Engineer: The starting design is an 80-residue minibinder against a galectin-5-like protein from Veneridae.

Target: MTAVHVPYPGESCCQGLCGQKFYDPSLPFRHRLGCLYPGKMIFISGIPSPSSSRFSINLKSVGGQSKSNAFHFDVRFDYGNCHNEIVRNANINGSWGQEEKSLSCPFPFRQNAFFEMIILVDKSSFKVAVNGEHILEFRHRFPIENIDKLVIKRDVRITMIRIQG

Starting binder: MSLEEYLKIYGLPQEFEEIARDIRELMKEKGASEEFISRFRNIEDKAEELLSKGDYKKFSEAYQELLELIIEVLAELKKQ

Modelled complex:
């Protein structure tokens, strides 16, 4: 098991979970997040497979009444009618909302190339940085206090995940 | 969080140091081959030099190297 927990400055414990770190986890990765709160960060590093069609990172609510995908972050190299796009959406109680595809900078992912990213939970939005650049925001469509699970799946190798407590 | 605070917290150098600490703890507790120790030192020296030069692109390569090192260390520790 590769989970190594060491408290960091500004990190807390919530619902019995402190900061968690995973090296080289298998996919699909499915793990409890603990509490989401403004200021919490999730760090993800990985390498999309050489022939990746797409991979996704998902912040979900699975423990409450309203099972939902609060933040679907779908990196599409060549999938459906998308080529080199990041499609963001939310699925609230089984219904997908409006897709968002805009970026603040050029598409940052490359097949077979290392990336490092941060998802910052901010008061009104998720802010995402990749390879040192802030690339997008996704305004909250779902109460963040009800988000409790991180799911990463499809054509990517994840080298490290760190979830602040 | 302000944009300025966000940028101060976001930092590959900080994450590098966290991983390096994990490696040191594992090597201290479980021991490590001279090959792993030498490779770790080389990665740290490279990273320090690249940061001093402001070469963040090559620093990201050193970060990847460090991640691969700790993954190999963990894989070695699983052998029984």
């Amino acid at each position: 098991m590769t989970a190594v927990h060491v408290p960091y400055p500004g990190e807390s414990c919530c619902q019995g979970l402190c900061g968690q770190k995973f090296y080289d986890p298998s996919l699909p990765f499915r793990h409890r997040l603990g509490c989401l709160y403004p200021g919490k960060m999730i760090f993800i590093s990985g390498i999309p497979s050489p022939s990746s069609s797409r991979f996704s990172i998902n912040l979900k609510s699975v423990g409450g009444q309203s099972k939902s995908n609060a933040f679907h972050f779908d990196v599409r190299f060549d999938y459906g009618n998308c080529h080199n796009e990041i499609v963001r959406n939310a699925n609230i109680n089984g219904s997908w909302g409006q897709e968002e595809k805009s970026l603040s900078c050029p598409f940052p992912f490359r097949q077979n190339a290392f990336f490092e990213m941060i998802i910052l939970v901010d008061k009104s939005s998720f802010k995402v940085a990749v390879n040192g650049e802030h690339i997008l925001e996704f305004r909250h469509r779902f109460p963040i206090e009800n988000i409790d699970k991180l799911v990463i799946k499809r054509d990517v190798r994840i080298t490290m995940i760190r979830i602040q407590g | 969080m302000s944009l300025e605070e966000y940028l101060k917290i976001y930092g590959l150098p900080q994450e590098f140091e966290e991983i390096a600490r994990d490696i040191r703890e594992l090597m201290k507790e479980k021991g490590a081959s001279e090959e792993f120790i030498s490779r770790f030192r080389n990665i740290e020296d490279k990273a320090e030099e690249l940061l001093s030069k402001g070469d963040y692109k090559k620093f990201s390569e050193a970060y990847q190297e460090l991640l691969e090192l700790i993954i190999e260390v963990l894989a070695e520790l699983k052998k029984q």

How does it sit?

Analyst: Mainly through helices 2 and 4, which lie against the target's strands and neighboring loops. Binder Ile19, Leu67, Ile70 and Leu74 gather around target Tyr23, while Tyr63, Gln64 and Leu67 meet target Phe114. Binder Glu15, Asp22 and Glu68 form salt bridges with target Arg162, Lys21 and Arg157, respectively. Every structure and outcome here is computed, and none is measured.

Engineer: The first round is Arg21Ile, in helix 2 of the binder. What does the arginine touch?

Analyst: It only grazes target Tyr8. The mutation is predicted to impair binding, and no reliable pose emerges. So slight a contact doesn't explain that, though a β-branched isoleucine may suit the helix less well.

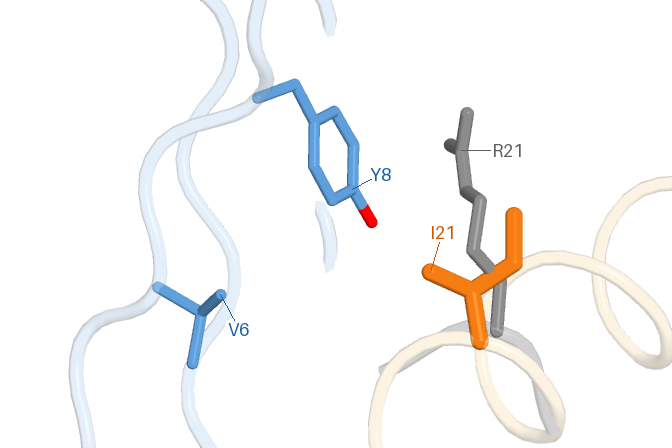
Arg21Ile near target Val6 and Tyr8, with the old side chain gray, the new one orange and target residues blue. In every panel, a dashed line is a polar contact in that particular model; the discussion ignores those that don't recur across predictions.

Engineer: What about Asp22Leu, next door?

Analyst: The aspartate pairs with target Lys21 and hydrogen-bonds to target Tyr23. Predicted binding is sharply reduced, and the binder's placement becomes uncertain. Leucine is similar in size but can make neither polar interaction, which probably accounts for the loss.

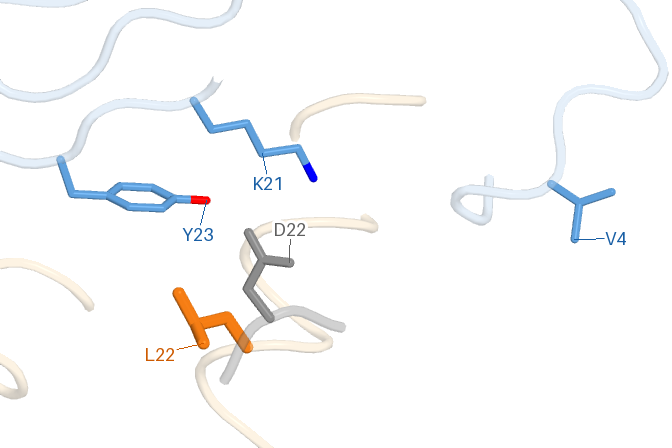
Asp22Leu with target Val4, Lys21 and Tyr23.

Engineer: In helix 4, Glu68Tyr replaces the partner of target Arg157. How does it fare?

Analyst: Predicted binding is essentially unchanged, so the starting design remains the incumbent. The pose shifts, and the tyrosine rests against target Ile47. Either that contact offsets the salt bridge, or the bridge contributes little.

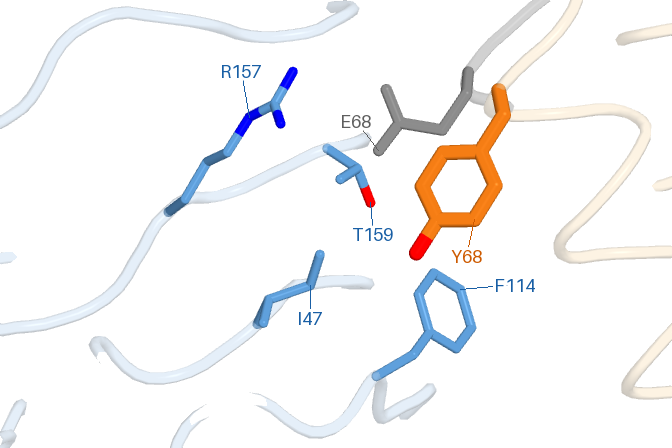
Glu68Tyr with target Ile47, Phe114, Arg157 and Thr159.

Engineer: And Asp22Gly, removing the side chain that engages target Lys21 and Tyr23?

Analyst: It is strongly disfavored by the calculation, with no dependable pose. Glycine may loosen the helix, but since leucine also fares badly, the missing carboxylate is the simpler explanation.

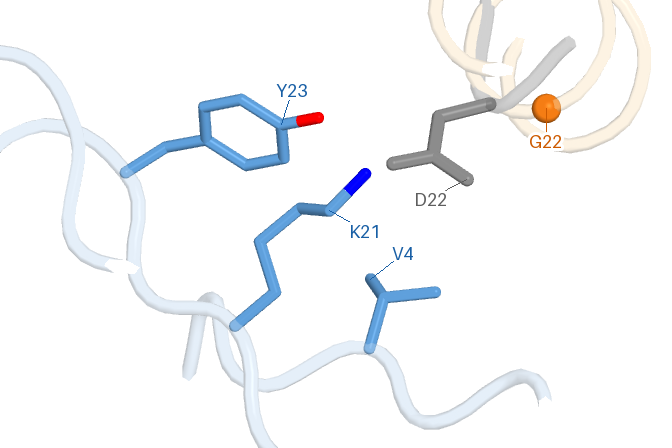
Asp22Gly, laid onto the earlier design's pose, with target Val4, Lys21 and Tyr23.

Engineer: Suppose Glu15Tyr and Asp22Ser come together.

Analyst: Binder Glu15 lies against target Phe43 and pairs with Arg162, while Asp22 holds Lys21 and Tyr23. The combination is predicted to impair binding severely, leaving the arrangement unresolved. Both acids are gone, but changing Asp22 could be enough, so this says little about tyrosine at 15.

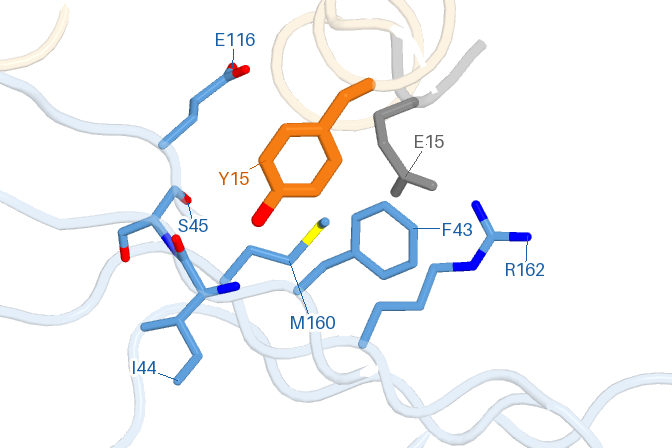
Glu15Tyr with target Phe43, Ser45, Glu116, Met160 and Arg162.

Engineer: Binder Leu74, late in helix 4, leans on target Tyr23. What happens with Leu74Phe?

Analyst: Predicted binding is greatly reduced, and there is no trustworthy pose to inspect. A broad, rigid ring may fit poorly among the side chains already surrounding that tyrosine.

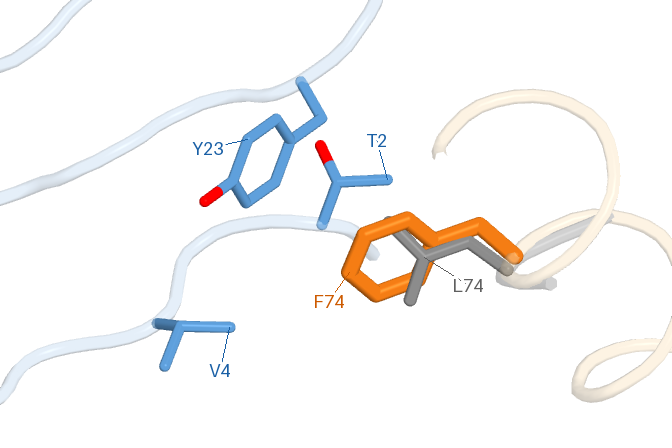
Leu74Phe, laid onto the earlier design's pose, with target Thr2, Val4 and Tyr23.

Engineer: How about Ile71Met, where the isoleucine touches target Asp24 and Thr159?

Analyst: The mutation is disfavored by the calculation. Methionine reaches the same residues, but binder Glu68 loses its bridge to target Arg157. Glu68Tyr gives up that bridge without penalty, so I suspect instead that the flexible methionine fills this spot less snugly.

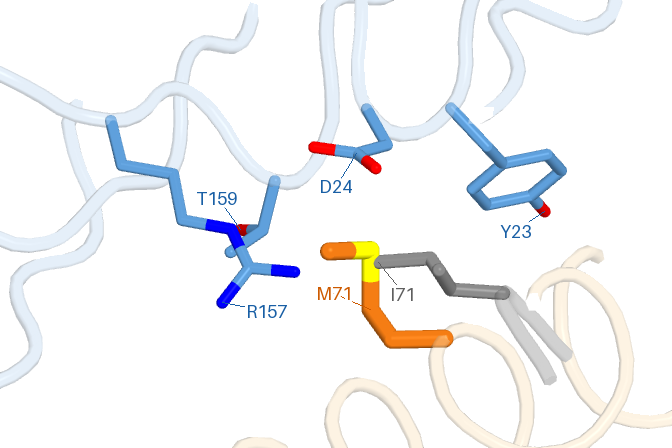
Ile71Met with target Tyr23, Asp24, Arg157 and Thr159.

Engineer: Over in helix 1, the mutation is Leu3Phe. Does the leucine reach the target?

Analyst: It just brushes target His134. Leu3Phe is predicted to improve binding greatly, and this becomes the incumbent. The pose shifts, and the ring settles among target Met41, Ile118, Leu120, Lys127, Val128, Ala129 and His134. That largely hydrophobic strand surface appears to suit a big, flat side chain, giving helix 1 an anchor.

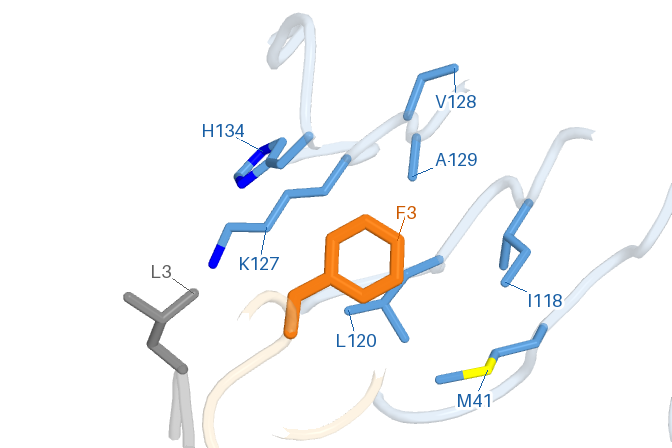
Leu3Phe, with the old binder laid onto the new pose, among target Met41, Ile118, Leu120, Lys127, Val128, Ala129 and His134.

Engineer: With Phe3 carried forward, what does Asp22Arg do?

Analyst: Here the aspartate touches target Val6 as well as Lys21 and Tyr23. Predicted binding is heavily reduced. The arginine finds no lasting partner, and its positive charge is probably unwelcome beside Lys21. Binder Glu15 leaves target Phe43 and picks up Lys21, and binder Leu7 gains target Ile118 and Gly132, evidently without compensating.

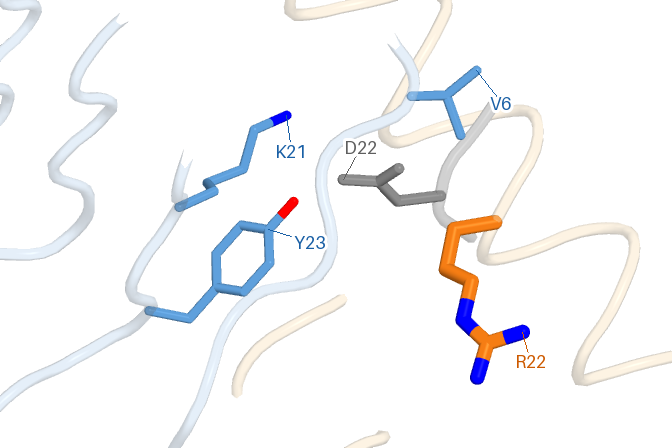
Asp22Arg with target Val6, Lys21 and Tyr23.

Engineer: The next round combines Arg21Leu and Leu74Pro. What do they replace?

Analyst: Binder Arg21 skims target Tyr8 and Pro9, and Leu74 contacts target Val4 and Tyr23. The pair is strongly disfavored by the calculation. Leu21 makes no consistent contact, and Pro74 keeps Val4 but loses Tyr23. Proline likely disturbs helix 4, although the change at 21 may share the blame.

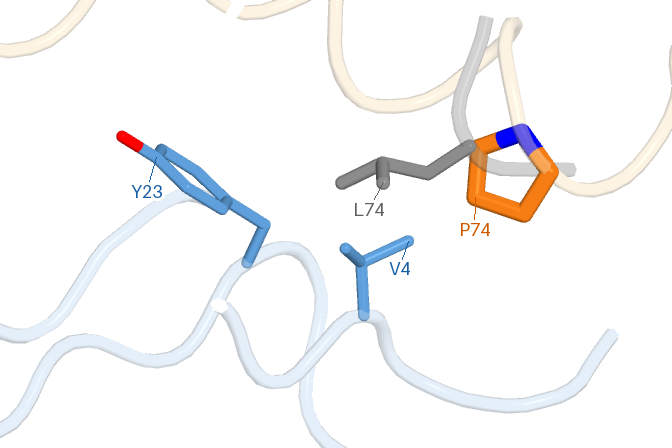
Leu74Pro with target Val4 and Tyr23.

Engineer: What about Ile70Val with Ile71Ser? Ile70 meets target Tyr23, and Ile71 meets Asp24 and Thr159.

Analyst: Together they are predicted to impair binding badly. Val70 still reaches Tyr23, while Ser71 hydrogen-bonds to Asp24 but gives up Thr159. Binder Leu67 gains that threonine, and Glu15 adds packing against target Arg162. Lost hydrophobic bulk plausibly outweighs these gains, but the two mutations can't be separated.

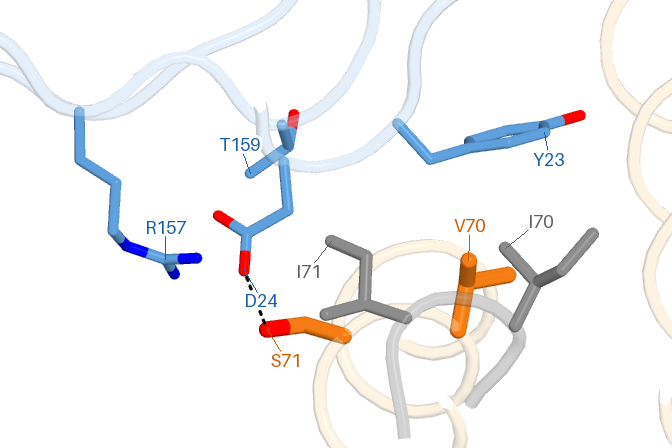
Ile71Ser and Ile70Val with target Tyr23, Asp24, Arg157 and Thr159.

Engineer: Back in helix 2, the glutamate at 18 lies against target Tyr8. How does Glu18Met do?

Analyst: Predicted binding is improved, and Met18 joins Phe3 in the incumbent. The methionine lies along target Arg162 instead. Arginine has a hydrocarbon stem and a flat end, and both can accept a flexible nonpolar neighbor, which may explain the gain.

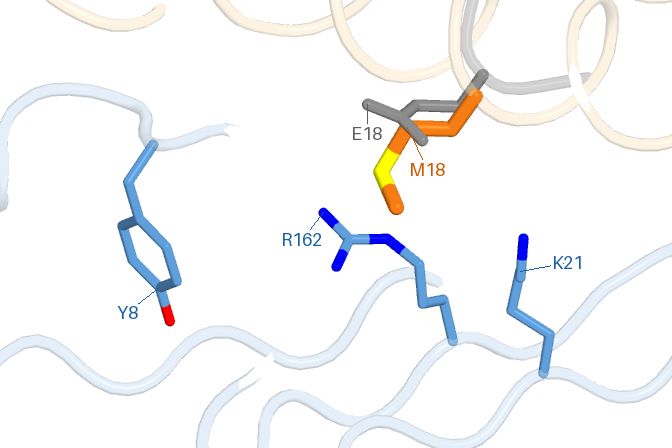
Glu18Met with target Tyr8, Lys21 and Arg162.

Engineer: Now take Asp22Glu with Glu68Val.

Analyst: Binder Asp22 engages target Lys21 and Tyr23, and Glu68 pairs with target Arg157. This combination is disfavored by the calculation. Glu22 keeps both interactions and adds packing and a hydrogen bond with target Tyr8, while Val68 has no stable partner. The longer acid may fit awkwardly, or valine may weaken the helix; this round can't distinguish them.

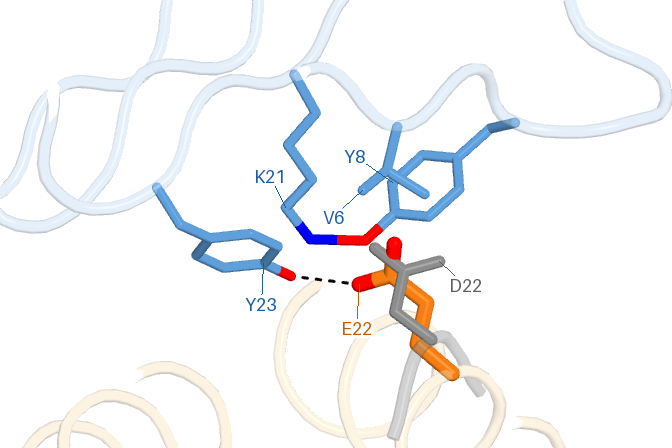
Asp22Glu with target Val6, Tyr8, Lys21 and Tyr23.

Engineer: Ile19Val and Leu74Lys both alter residues resting on target Tyr23. What follows?

Analyst: The pair is predicted to improve binding, and both enter the incumbent. Val19 and Lys74 still touch Tyr23, while binder Leu7 gains target His134 and Leu67 gains target Thr159. The binder may seat a little differently, with lysine's slender chain lying on the ring where phenylalanine seems not to fit. Neither mutation can take the credit alone.

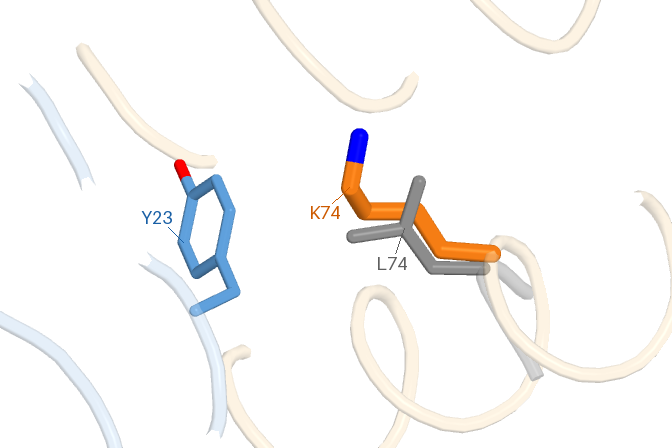
Leu74Lys with target Tyr23.

Engineer: And Glu4Leu together with Asp22Glu?

Analyst: Binder Glu4, in helix 1, lies against target His134 and hydrogen-bonds to it, and Asp22 has its usual partners, Lys21 and Tyr23. Predicted binding is reduced. Leu4 makes no persistent contact. Glu22 retains both partners and packs against Tyr23, but binder Val19 loses that tyrosine and Leu7 loses His134. Glutamate at 22 appears in both this round and the one with Glu68Val, which casts suspicion on its length without isolating it.

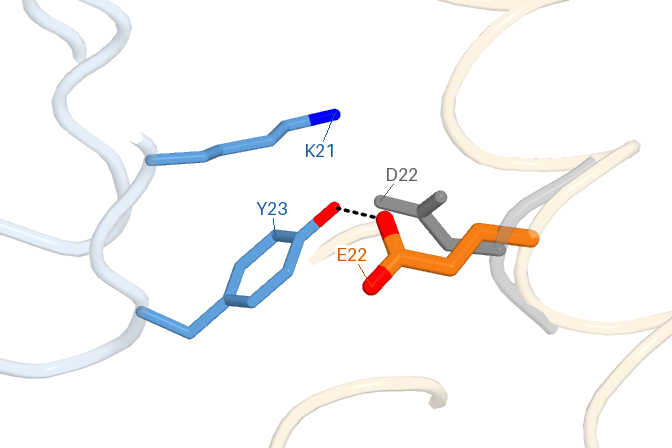
Asp22Glu with target Lys21 and Tyr23.

Engineer: What does Glu68Asn do, given the glutamate's bridge to target Arg157?

Analyst: It leaves predicted binding about the same, so the incumbent keeps Glu68. The asparagine has no regular target contact, and binder Leu67 slips off target Thr159. With the tyrosine result, this suggests the bridge is dispensable.

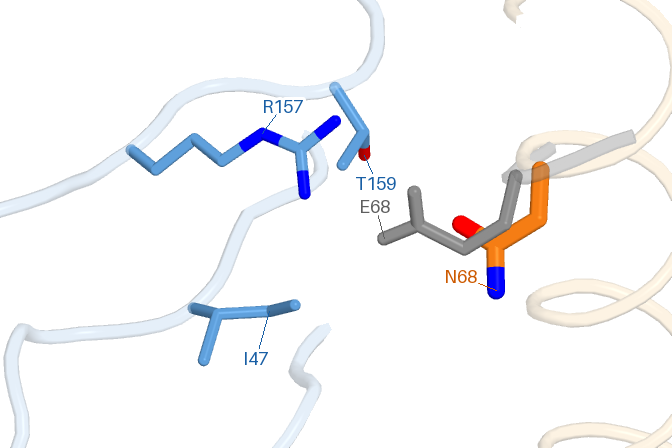
Glu68Asn with target Ile47, Arg157 and Thr159.

Engineer: Which design comes out best overall?

Analyst: The one carrying Leu3Phe, Glu18Met, Ile19Val and Leu74Lys. Its predicted binding is greatly improved over the start, and its interface is modelled with confidence.

Final binder: MSFEEYLKIYGLPQEFEMVARDIRELMKEKGASEEFISRFRNIEDKAEELLSKGDYKKFSEAYQELLELIIEVKAELKKQ

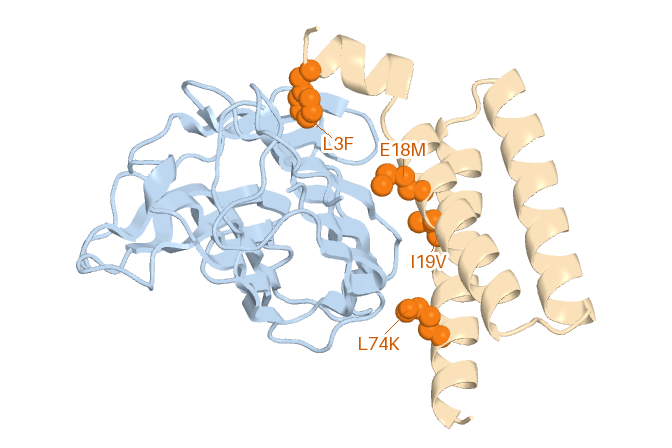
The final complex, with the target pale blue, the binder pale orange and side chains that differ from the start as orange spheres.

Engineer: So what does this target want from a binder?

Analyst: The predictions favor an aromatic ring at binder position 3, on the hydrophobic patch around target Met41, Ile118 and Leu120. They favor aspartate at 22, facing target Lys21 and Tyr23, and methionine over glutamate at 18, beside target Arg162. Around Tyr23, they favor aliphatic packing from binder Val19, Leu67, Ile70 and the stem of Lys74, with Ile71 against target Asp24 and Thr159.

In the final model, binder Glu4 also holds target His134, Glu15 pairs with Arg162, Tyr56 hydrogen-bonds to Glu116 and the Gly132 backbone, and Tyr63 and Gln64 cover Phe114, though no round isolates their worth. Position 68 tolerates tyrosine or asparagine.

The calculations argue most strongly against losing or reversing the charge at 22, putting phenylalanine at 74, or shrinking 70 and 71 together. Isoleucine at 21 and methionine at 71 are also disfavored. Proline at 74 and glutamate at 22 look worth avoiding too, though each appears only alongside another mutation.